# Antibody Fv substitutions against a Phyllobacteriaceae toxin

Target, a toxin from Phyllobacteriaceae: MAHRIRLRPRARADMLDIWKYVAAENERAAEKIIARINDVFLLLASEPEAGRRRSELSEGLRSFPAGSYVVFYEVREKTVDIVRVVSGYRDITGDLMNE

Starting Fv, with the heavy chain (HC) and light chain (LC) each numbered sequentially: VH: QVQLVQSGAEVKKPGSSVKVSCKASGGTFSNYALGWVRQAPGQGLEWVGSVVPIEDFANYARKFQGRVTITADKSSNIAYMELTSLRFEDTAVYYCARDGYDYSDSDDEDEDDYEEVWGQGTTVTVSS VL: QSALTQPPSASGSPGQSVTISCTGTYNNPGFYEYVSWYQQHAGKVPKLMIFENDLRPSGVPDRFSGSKSGNTASLTVSGLQAEDEADYYCSSRDPLFPPDVFGGGTKLTVL

The predicted pose of the binder on its target:
């Protein structure tokens, strides 16, 4: 049975930040990037364990690439909780999960 | 119990502007998306635009682009929708609504915490 | 951005089930289009009946149910009662959101 995707508040804010940044230059490019990230959410809903374990950052955390972005998530009983969506060029530490 | 209370009815002339307010009481909207929806007499619901105050983000329906400005004053818990260059077809009831997704809440609370709240509506009549 | 099509009317007799469709989430290929359903009695403020495709807010009877498959969302009202006569609107979000897009509305008549 597929999991429900839940964006935690910070992840939803991340998605809005990505939109604002890209759409300022090119709205169509922003639509494409968001659609690609959403395709990853779809994959994770059906394949919740597809992402790499990231226990070094936080217990239970996983990551999966979405183009130049990385989706961080946790698997719950009935949901996949999207924790963050950040640039893959960003220096990723445990502090990121607490922003 | 969060409640949204809107400003009173307005009668305006074509070409003028209207600014409708929406005040939250019993809670805040600054951590939520606040949307504006209108309904012309005998017509359906139509999204006008919204604001996410914590993200300083506003978005507008294409139909209203260039004529609408939606703002929020987090310190006073009041949001505003201003519509300019009014036309007869802008006659409608205008609603504000706060969705139930709290941008500041990182907890894993379930669906029981989702609470969408609507204001009572503000009738704007554009008449010569 | 999506455009939503609803039938302009639907009807049923008391005790029956009625399903209202909402189709045309065309530019949202993703899982992430959440559909809401609103009930509006004449002269009243809209009331949220379903959010996130199939979840009910507190206080909404379980005879109201939602579903979504592909580009079509559905609201089913079972055990139809006279007070269910109202206008019903679907609404969806672009994956980014907060903007909502509304369907044209369906007038439900209880015969």
């Amino acid at each position: 049975m597929a999991h429900r995707i839940r964006l935690r508040p910070r992840a939803r804010a991340d998605m809005l930040d990505i939109w604002k940044y890209v759409a300022a230059e090119n709205e169509r490019a922003a639509e494409k990037i968001i659609a690609r990230i959403n395709d990853v959410f779809l994959l994770l809903a059906s394949e919740p364990e597809a992402g790499r374990r990231r226990s070094e950052l936080s217990e239970g955390l996983r990551s999966f690439p979405a183009g130049s972005y990385v989706v961080f998530y946790e698997v719950r009983e009935k949901t996949v909780d999207i924790v963050r969506v950040v640039s893959g060029y960003r220096d990723i530490t445990g502090d990121l999960m607490n922003e | 119990q969060v409640q949204l209370v809107q400003s009173g009815a307005e009668v305006k002339k074509p070409g003028s502007s209207v600014k409708v307010s929406c005040k939250a009481s019993g809670g805040t909207f600054s951590n939520y998306a606040l949307g504006w929806v209108r309904q012309a007499p005998g017509q359906g619901l139509e999204w006008v635009g919204s604001v996410v105050p914590i993200e300083d983000f506003a978005n507008y329906a294409r139909k209203f682009q260039g004529r609408v400005t939606i703002t929020a004053d987090k310190s006073s818990n009041i949001a505003y929708m201003e519509l300019t260059s009014l036309r007869f077809e802008d006659t409608a009831v205008y609603y504000c609504a706060r969705d139930g997704y709290d941008y500041s809440d990182s907890d894993d609370e379930d669906e029981d915490d989702y609470e969408e709240v609507w204001g009572q509506g503000t009738t704007v009549t554009v008449s010569s | 951005q999506s455009a939503l099509t609803q039938p302009p009317s639907a009807s049923g007799s008391p005790g029956q089930s009625v399903t209202i469709s909402c189709t045309g989430t065309y530019n949202n290929p993703g899982f992430y289009e959440y559909v809401s359903w609103y009930q509006q009695h004449a002269g009243k403020v809209p009331k949220l009946m379903i959010f996130e495709n199939d979840l009910r807010p507190s206080g909404v009877p379980d005879r109201f149910s939602g579903s979504k498959s592909g580009n079509t969302a559905s609201l089913t009202v079972s055990g139809l009662q006279a007070e269910d006569e109202a206008d019903y609107y679907c609404s969806s979000r672009d994956p980014l959101f907060p903007p909502d897009v509304f369907g044209g509305g369906t007038k439900l008549t209880v015969l």

Nothing here was measured at the bench: every structure and every effect on binding is a computational prediction.

## 1. HC D110E

HC D110E, in CDR-H3, was predicted to be harmless. Neither aspartate nor glutamate held a steady contact with the target, so the extra methylene had little to act on. LC E52 picked up packing against target R6, without apparent benefit. The starting design remained the reference.

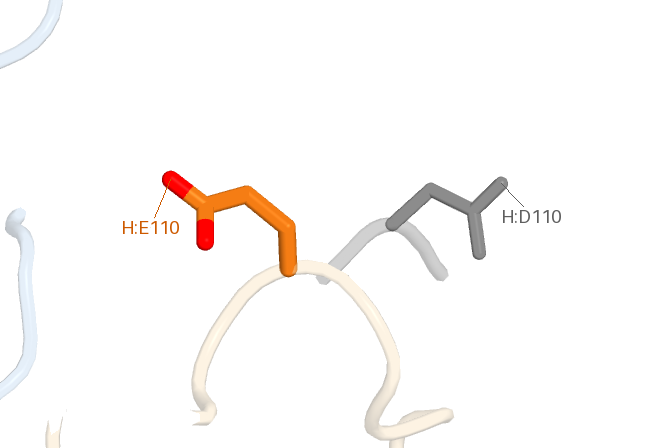
HC D110E has no target residue near enough to draw; close-ups show the old side chain in gray, the new one in orange and target residues in blue. Each close-up shows one of several predicted models, with close polar atoms joined by dashes; a bond that most other predictions lack is treated as absent in the text.

## 2. HC Y103L

Predicted affinity was about the same with HC Y103L. This CDR-H3 tyrosine had rested against R12, A13 and L16 on a target helix, whereas leucine reached only R12. The pose shifted, and LC L96 lost its contact with target I34. The contacts do not explain why these losses were tolerated, but the ring seemed dispensable at this stage. The reference kept tyrosine.

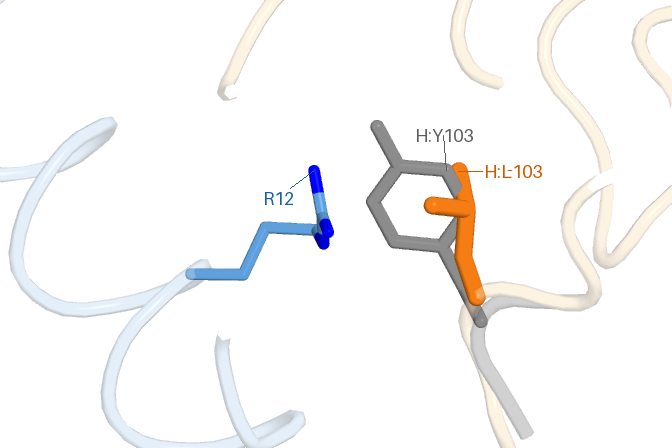
HC Y103L beside target R12.

## 3. HC F57N

The CDR-H2 substitution HC F57N had a neutral predicted effect. Phenylalanine had packed against target L16 and K20, while the small, polar asparagine only grazed target R12. As the binder repositioned, HC S106 met target R8, which may have offset some of the lost packing. The substitution was not kept.

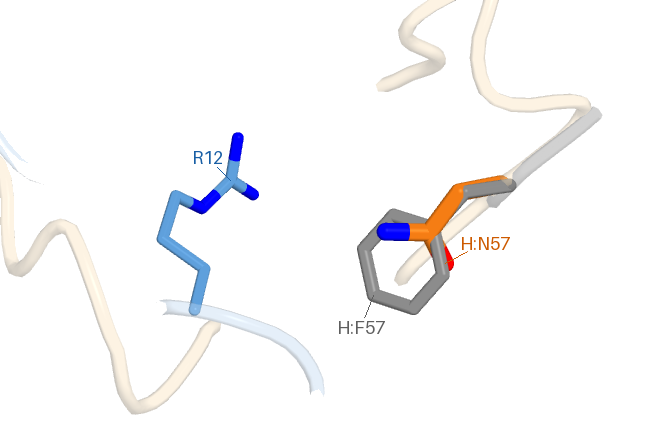
HC F57N near target R12.

## 4. HC E111Q

HC E111Q was expected to leave affinity essentially unchanged. It removed a negative charge from CDR-H3, but neither the acid nor the amide engaged the target consistently. The pose moved, and the reference stayed as it was.

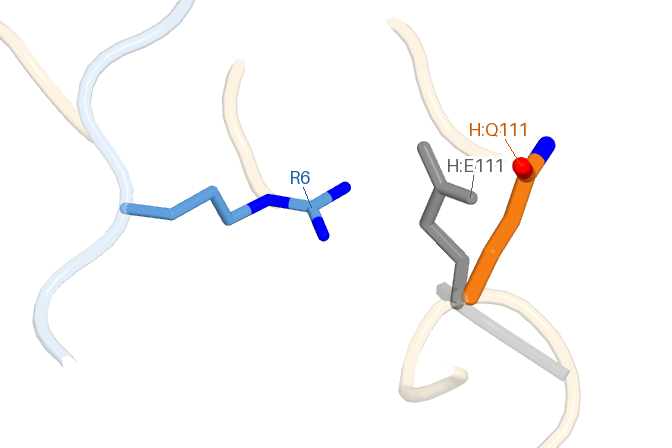
HC E111Q with target R6.

## 5. HC F57Y and LC D54Q

Together, HC F57Y and LC D54Q were predicted to be harmful. In the reference, HC F57 lay against target L16 and K20, and LC D54 in CDR-L2 formed a salt bridge with target R4. The mutant could not be placed on the target with confidence, so there were no new contacts to compare.

Glutamine cannot form that salt bridge, and tyrosine adds a hydroxyl that would need room and a partner. Either could have mattered, but neither substitution was tested alone. Both were dropped.

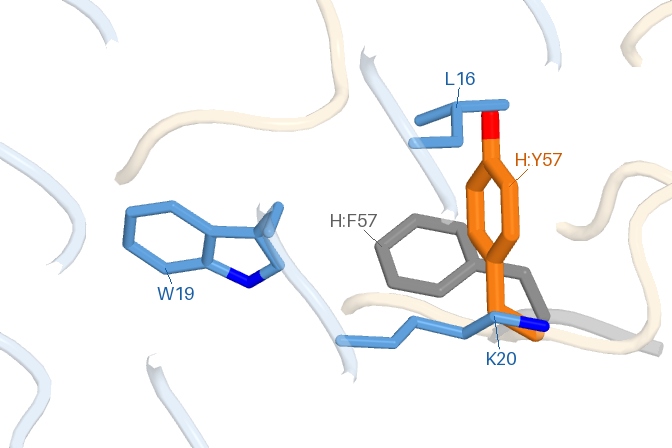
HC F57Y, overlaid on the reference pose, with target L16, W19 and K20.

## 6. HC E109D

Shortening a CDR-H3 acid with HC E109D made no real difference to predicted affinity. Neither side chain had a lasting partner on the target. In CDR-L3, LC F97 gained packing on target L16 while LC L96 lost it on target I34, possibly an even trade. Glutamate was retained.

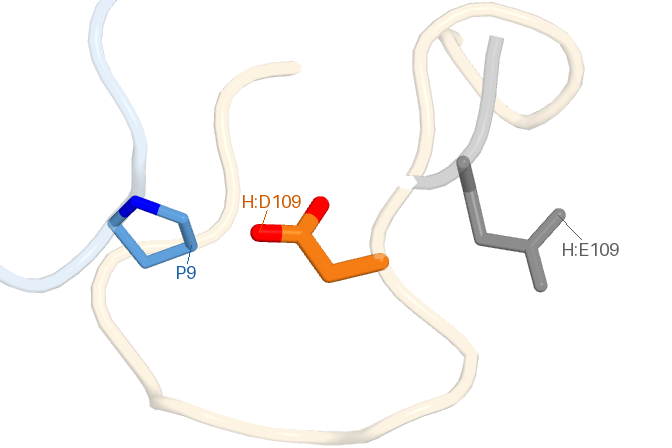
HC E109D with target P9.

## 7. HC E111V

HC E111V was also predicted to be harmless. Glutamate had made no steady contact, and valine merely brushed target R6. In the shifted pose, HC E109 packed against target R76 and formed a salt bridge with it, though this brought no net gain. With glutamate, glutamine and valine performing alike, HC position 111 appeared permissive. The starting design was still the reference.

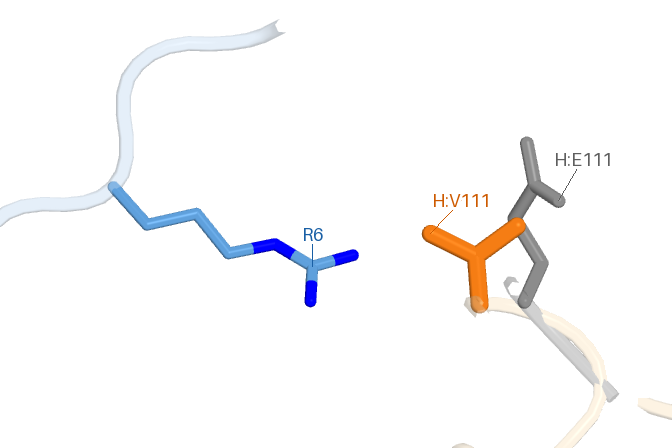
HC E111V near target R6.

## 8. HC E55R

Predicted affinity was much higher with HC E55R. The CDR-H2 glutamate had packed on target L16 and made a backbone hydrogen bond with target K20, but it also sat close to the like-charged target D17. Arginine preserved both useful contacts, added packing on target A13 and formed a salt bridge with D17. Turning a repulsion into an attraction is the likeliest reason for the gain.

The pose also shifted, bringing CDR-H3 into new contacts. HC D102 gained a backbone hydrogen bond with target R12, and HC S106 packed on target P9 and hydrogen-bonded to target R10, backbone to backbone. This mutant became the reference.

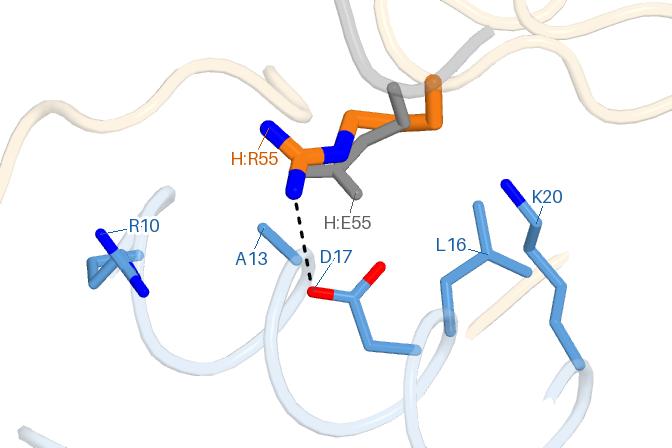
HC E55R with target R10, A13, L16, D17 and K20.

## 9. HC D107Y

HC D107Y was expected to enhance affinity. The CDR-H3 aspartate had only skimmed target R8. Tyrosine instead packed against target R10, V83, R84 and M97, with hydrogen bonds to R84 and to the backbone of target L96.

An aromatic ring suits such a patch, since it can lie against both hydrophobic side chains and the flat ends of arginines. The added surface probably outweighed the like-charge approaches that appeared between HC R55 and target R10, and between HC E109 and target D81. HC Y107 joined HC R55 in the reference.

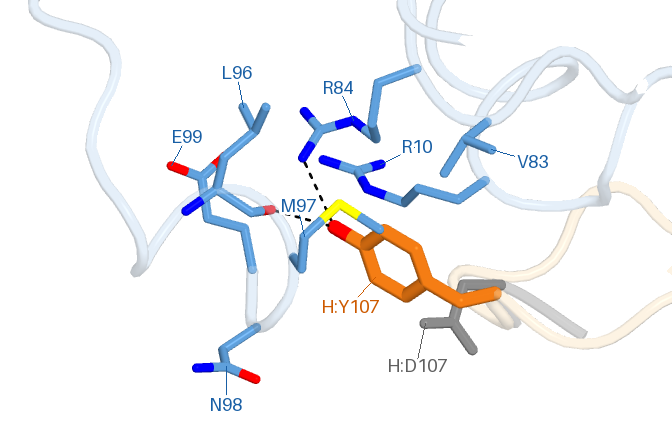
HC D107Y among target R10, V83, R84, L96 and M97.

## 10. HC S106G

The predicted effect of HC S106G was negative. Glycine preserved the main-chain hydrogen bond with target R10 but lost serine's packing on target P9. HC D105 also lost its salt bridge with R10, although the unfavorable approach of HC R55 to that arginine disappeared too.

Removing the side chain probably cost both a snug contact and some rigidity, since glycine lets a loop adopt many more conformations. Serine stayed in the reference.

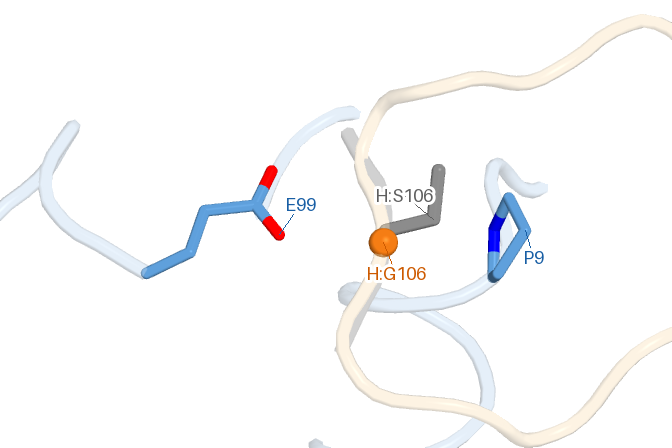
HC S106G with target P9 and E99.

## 11. HC E109D

On the reference carrying HC R55 and Y107, HC E109D left predicted affinity about level. The glutamate now formed a salt bridge with target R76 while lying near target D81. Aspartate kept both features and added packing and a salt bridge with target R8. The contacts do not show why that addition failed to help, and the substitution was not adopted.

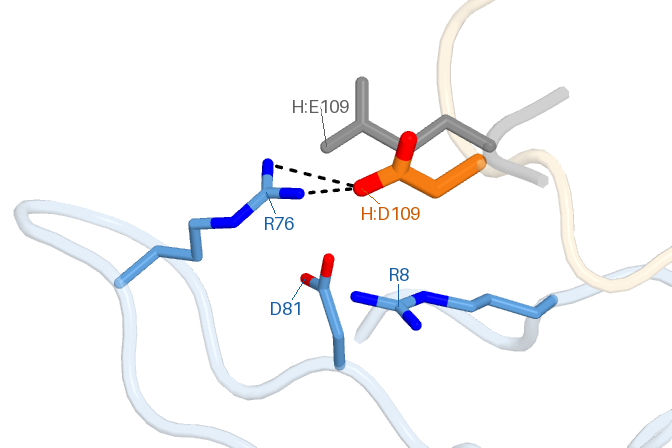
HC E109D with target R8, R76 and D81.

## 12. HC Y107F

HC Y107F was predicted to be harmless. Phenylalanine lost tyrosine's hydrogen bonds to target R84 and the target L96 backbone, but still packed on target R10, V83, R84 and M97. It also reached target N98 and E99 and made a backbone hydrogen bond with target R8, while HC D105 gained packing on R10.

This suggests that the ring, more than the hydroxyl, supplied the benefit at HC position 107, though the new contacts may have compensated. The reference kept tyrosine.

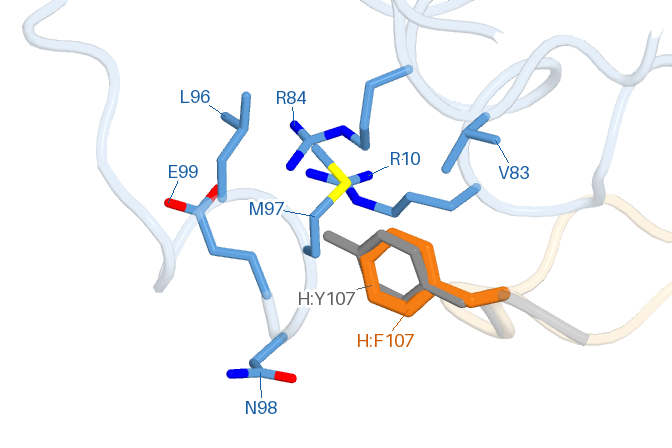
HC Y107F with target R10, V83, R84, M97, N98 and E99.

## 13. HC D105N and LC L96V

Combining HC D105N with LC L96V gave a higher predicted affinity. In CDR-H3, asparagine replaced the aspartate's salt bridge to target R10 with packing against the same residue. In CDR-L3, leucine had contacted target M15 and I34, whereas valine settled against target L7, R12, M15 and L16.

Elsewhere, HC Y107 gained packing on target E99, HC E109 did so on target R8, and LC Y32 hydrogen-bonded to the backbone of target I5. HC F57 lost contact with target K20.

The compact valine may have let its loop seat more closely, and neutralizing an aspartate may have eased repulsion within the very acidic CDR-H3. Neither substitution was tested alone, so the gain belongs to the pair. Both entered the reference.

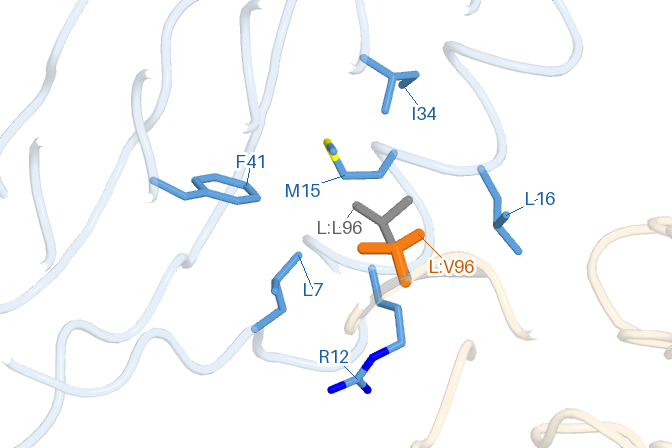
LC L96V with target L7, R12, M15, L16 and I34.

## 14. HC N105Q

HC N105Q was expected to reduce affinity sharply. Glutamine packed on target R10 just as asparagine had, so the local contact does not explain the drop. The losses lay elsewhere: the salt bridge from HC E109 to target R8, and the packing of LC E52 on target R4 and of LC V96 on target L7.

Both aspartate and asparagine had been workable here, so the longer side chain may have disturbed the loop's shape or fit. Asparagine was retained.

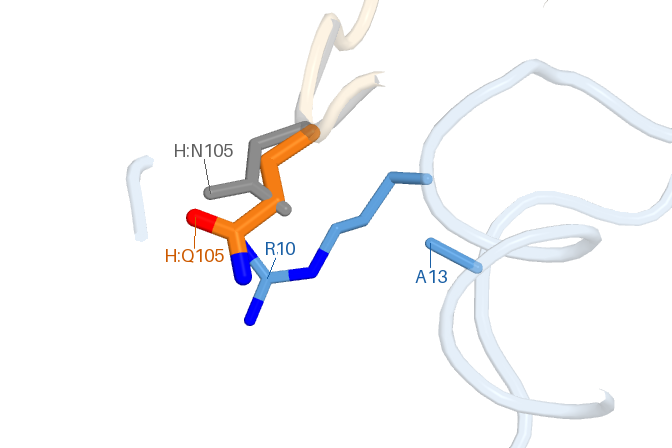
HC N105Q with target R10 and A13.

## 15. HC D56Y and HC Y103Q

Predicted affinity was far lower with HC D56Y plus HC Y103Q. At position 56 in CDR-H2, aspartate and tyrosine alike made only glancing contact with target K20. HC Y103 had packed on target R12 and L16, while glutamine only grazed target P9, R12 and A13.

HC Y107 lost its packing on target R84. In CDR-L1, LC G30 and Y32 lost backbone hydrogen bonds with target D39 and I5, respectively. New packing of HC F57 on target K20 and of LC F31 on target I34 evidently did not compensate.

A polar residue at HC position 103 may fit poorly where the hydrophobic leucine was tolerated earlier, but HC D56Y could also have been responsible. Neither was kept.

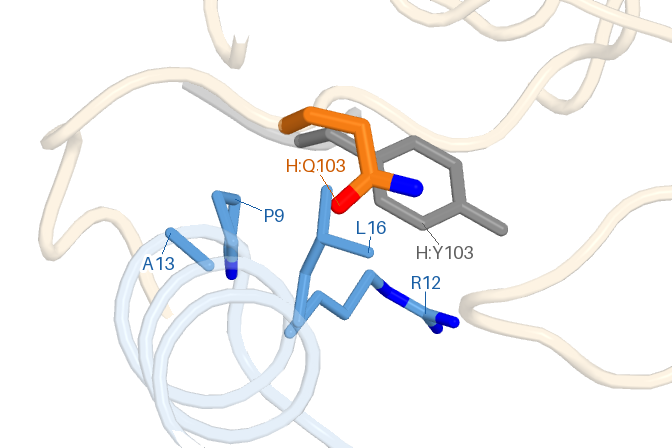
HC Y103Q with target P9, R12, A13 and L16.

## 16. HC E109D

With HC N105 and LC V96 now in the reference, HC E109D again had a neutral predicted effect. Aspartate kept the salt bridge with target R76 and stayed near target D81, but gave up glutamate's packing and salt bridge with target R8. Meanwhile, HC D110 packed on target P9, and HC E111 formed a salt bridge and a backbone hydrogen bond with target R6. Neighboring acids seemed able to make up for one another along this basic surface. The reference was unchanged.

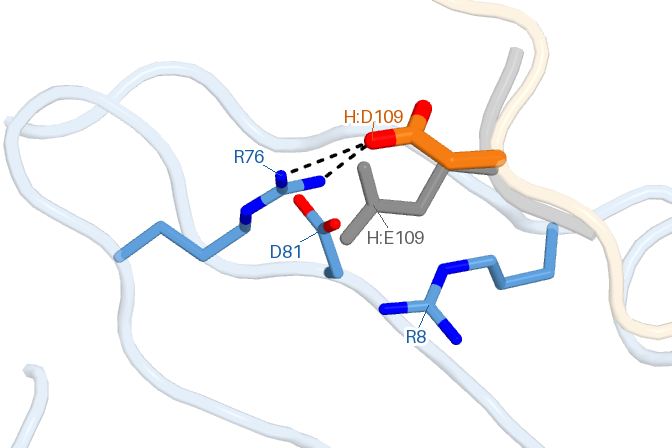
HC E109D alongside target R8, R76 and D81.

## The final design and what this target wants

The best design was mutant 13, carrying HC E55R, D105N and D107Y together with LC L96V. Its predicted affinity was much higher than that of the starting Fv, and its interface was modelled with confidence.

Final sequence: VH: QVQLVQSGAEVKKPGSSVKVSCKASGGTFSNYALGWVRQAPGQGLEWVGSVVPIRDFANYARKFQGRVTITADKSSNIAYMELTSLRFEDTAVYYCARDGYDYSNSYDEDEDDYEEVWGQGTTVTVSS VL: QSALTQPPSASGSPGQSVTISCTGTYNNPGFYEYVSWYQQHAGKVPKLMIFENDLRPSGVPDRFSGSKSGNTASLTVSGLQAEDEADYYCSSRDPVFPPDVFGGGTKLTVL

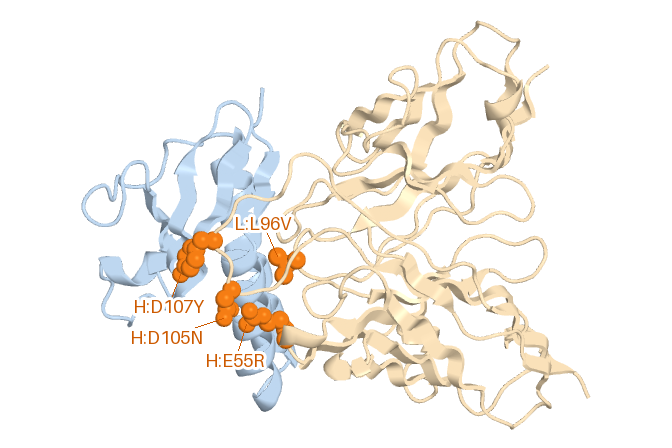
The final complex, with the target in pale blue, the binder in pale orange and side chains that differ from the start as orange spheres.

The predictions favored matching charge locally. Although much of the site is arginine-rich, HC position 55 faces target D17 and did far better as arginine than as glutamate. Acids sat opposite the basic residues: LC E52 at target R4 and R6, LC D54 at R4, HC E109 at R8 and R76, and HC D110 at R12. Conservative swaps at HC 109 and 110, and removing the charge at HC 111, changed little.

The predictions also favored an aromatic ring at HC 107, either tyrosine or phenylalanine, against target R10, R84 and M97. Beside it, serine at HC 106 covered target P9, and a short side chain at HC 105 met target R10. Asparagine there, paired with the compact LC V96 against target L7, M15 and L16, gave the best result. HC V52, F57 and Y103 and LC F97 completed the hydrophobic cover over target L16, while LC Y32 and Y34 hydrogen-bonded to the target I5 backbone.

The predictions argued against an acid at HC 55, glycine at HC 106 and glutamine at HC 105. They also disfavored HC F57Y with LC D54Q, and HC D56Y with HC Y103Q, although the responsible substitution in each pair remained unresolved.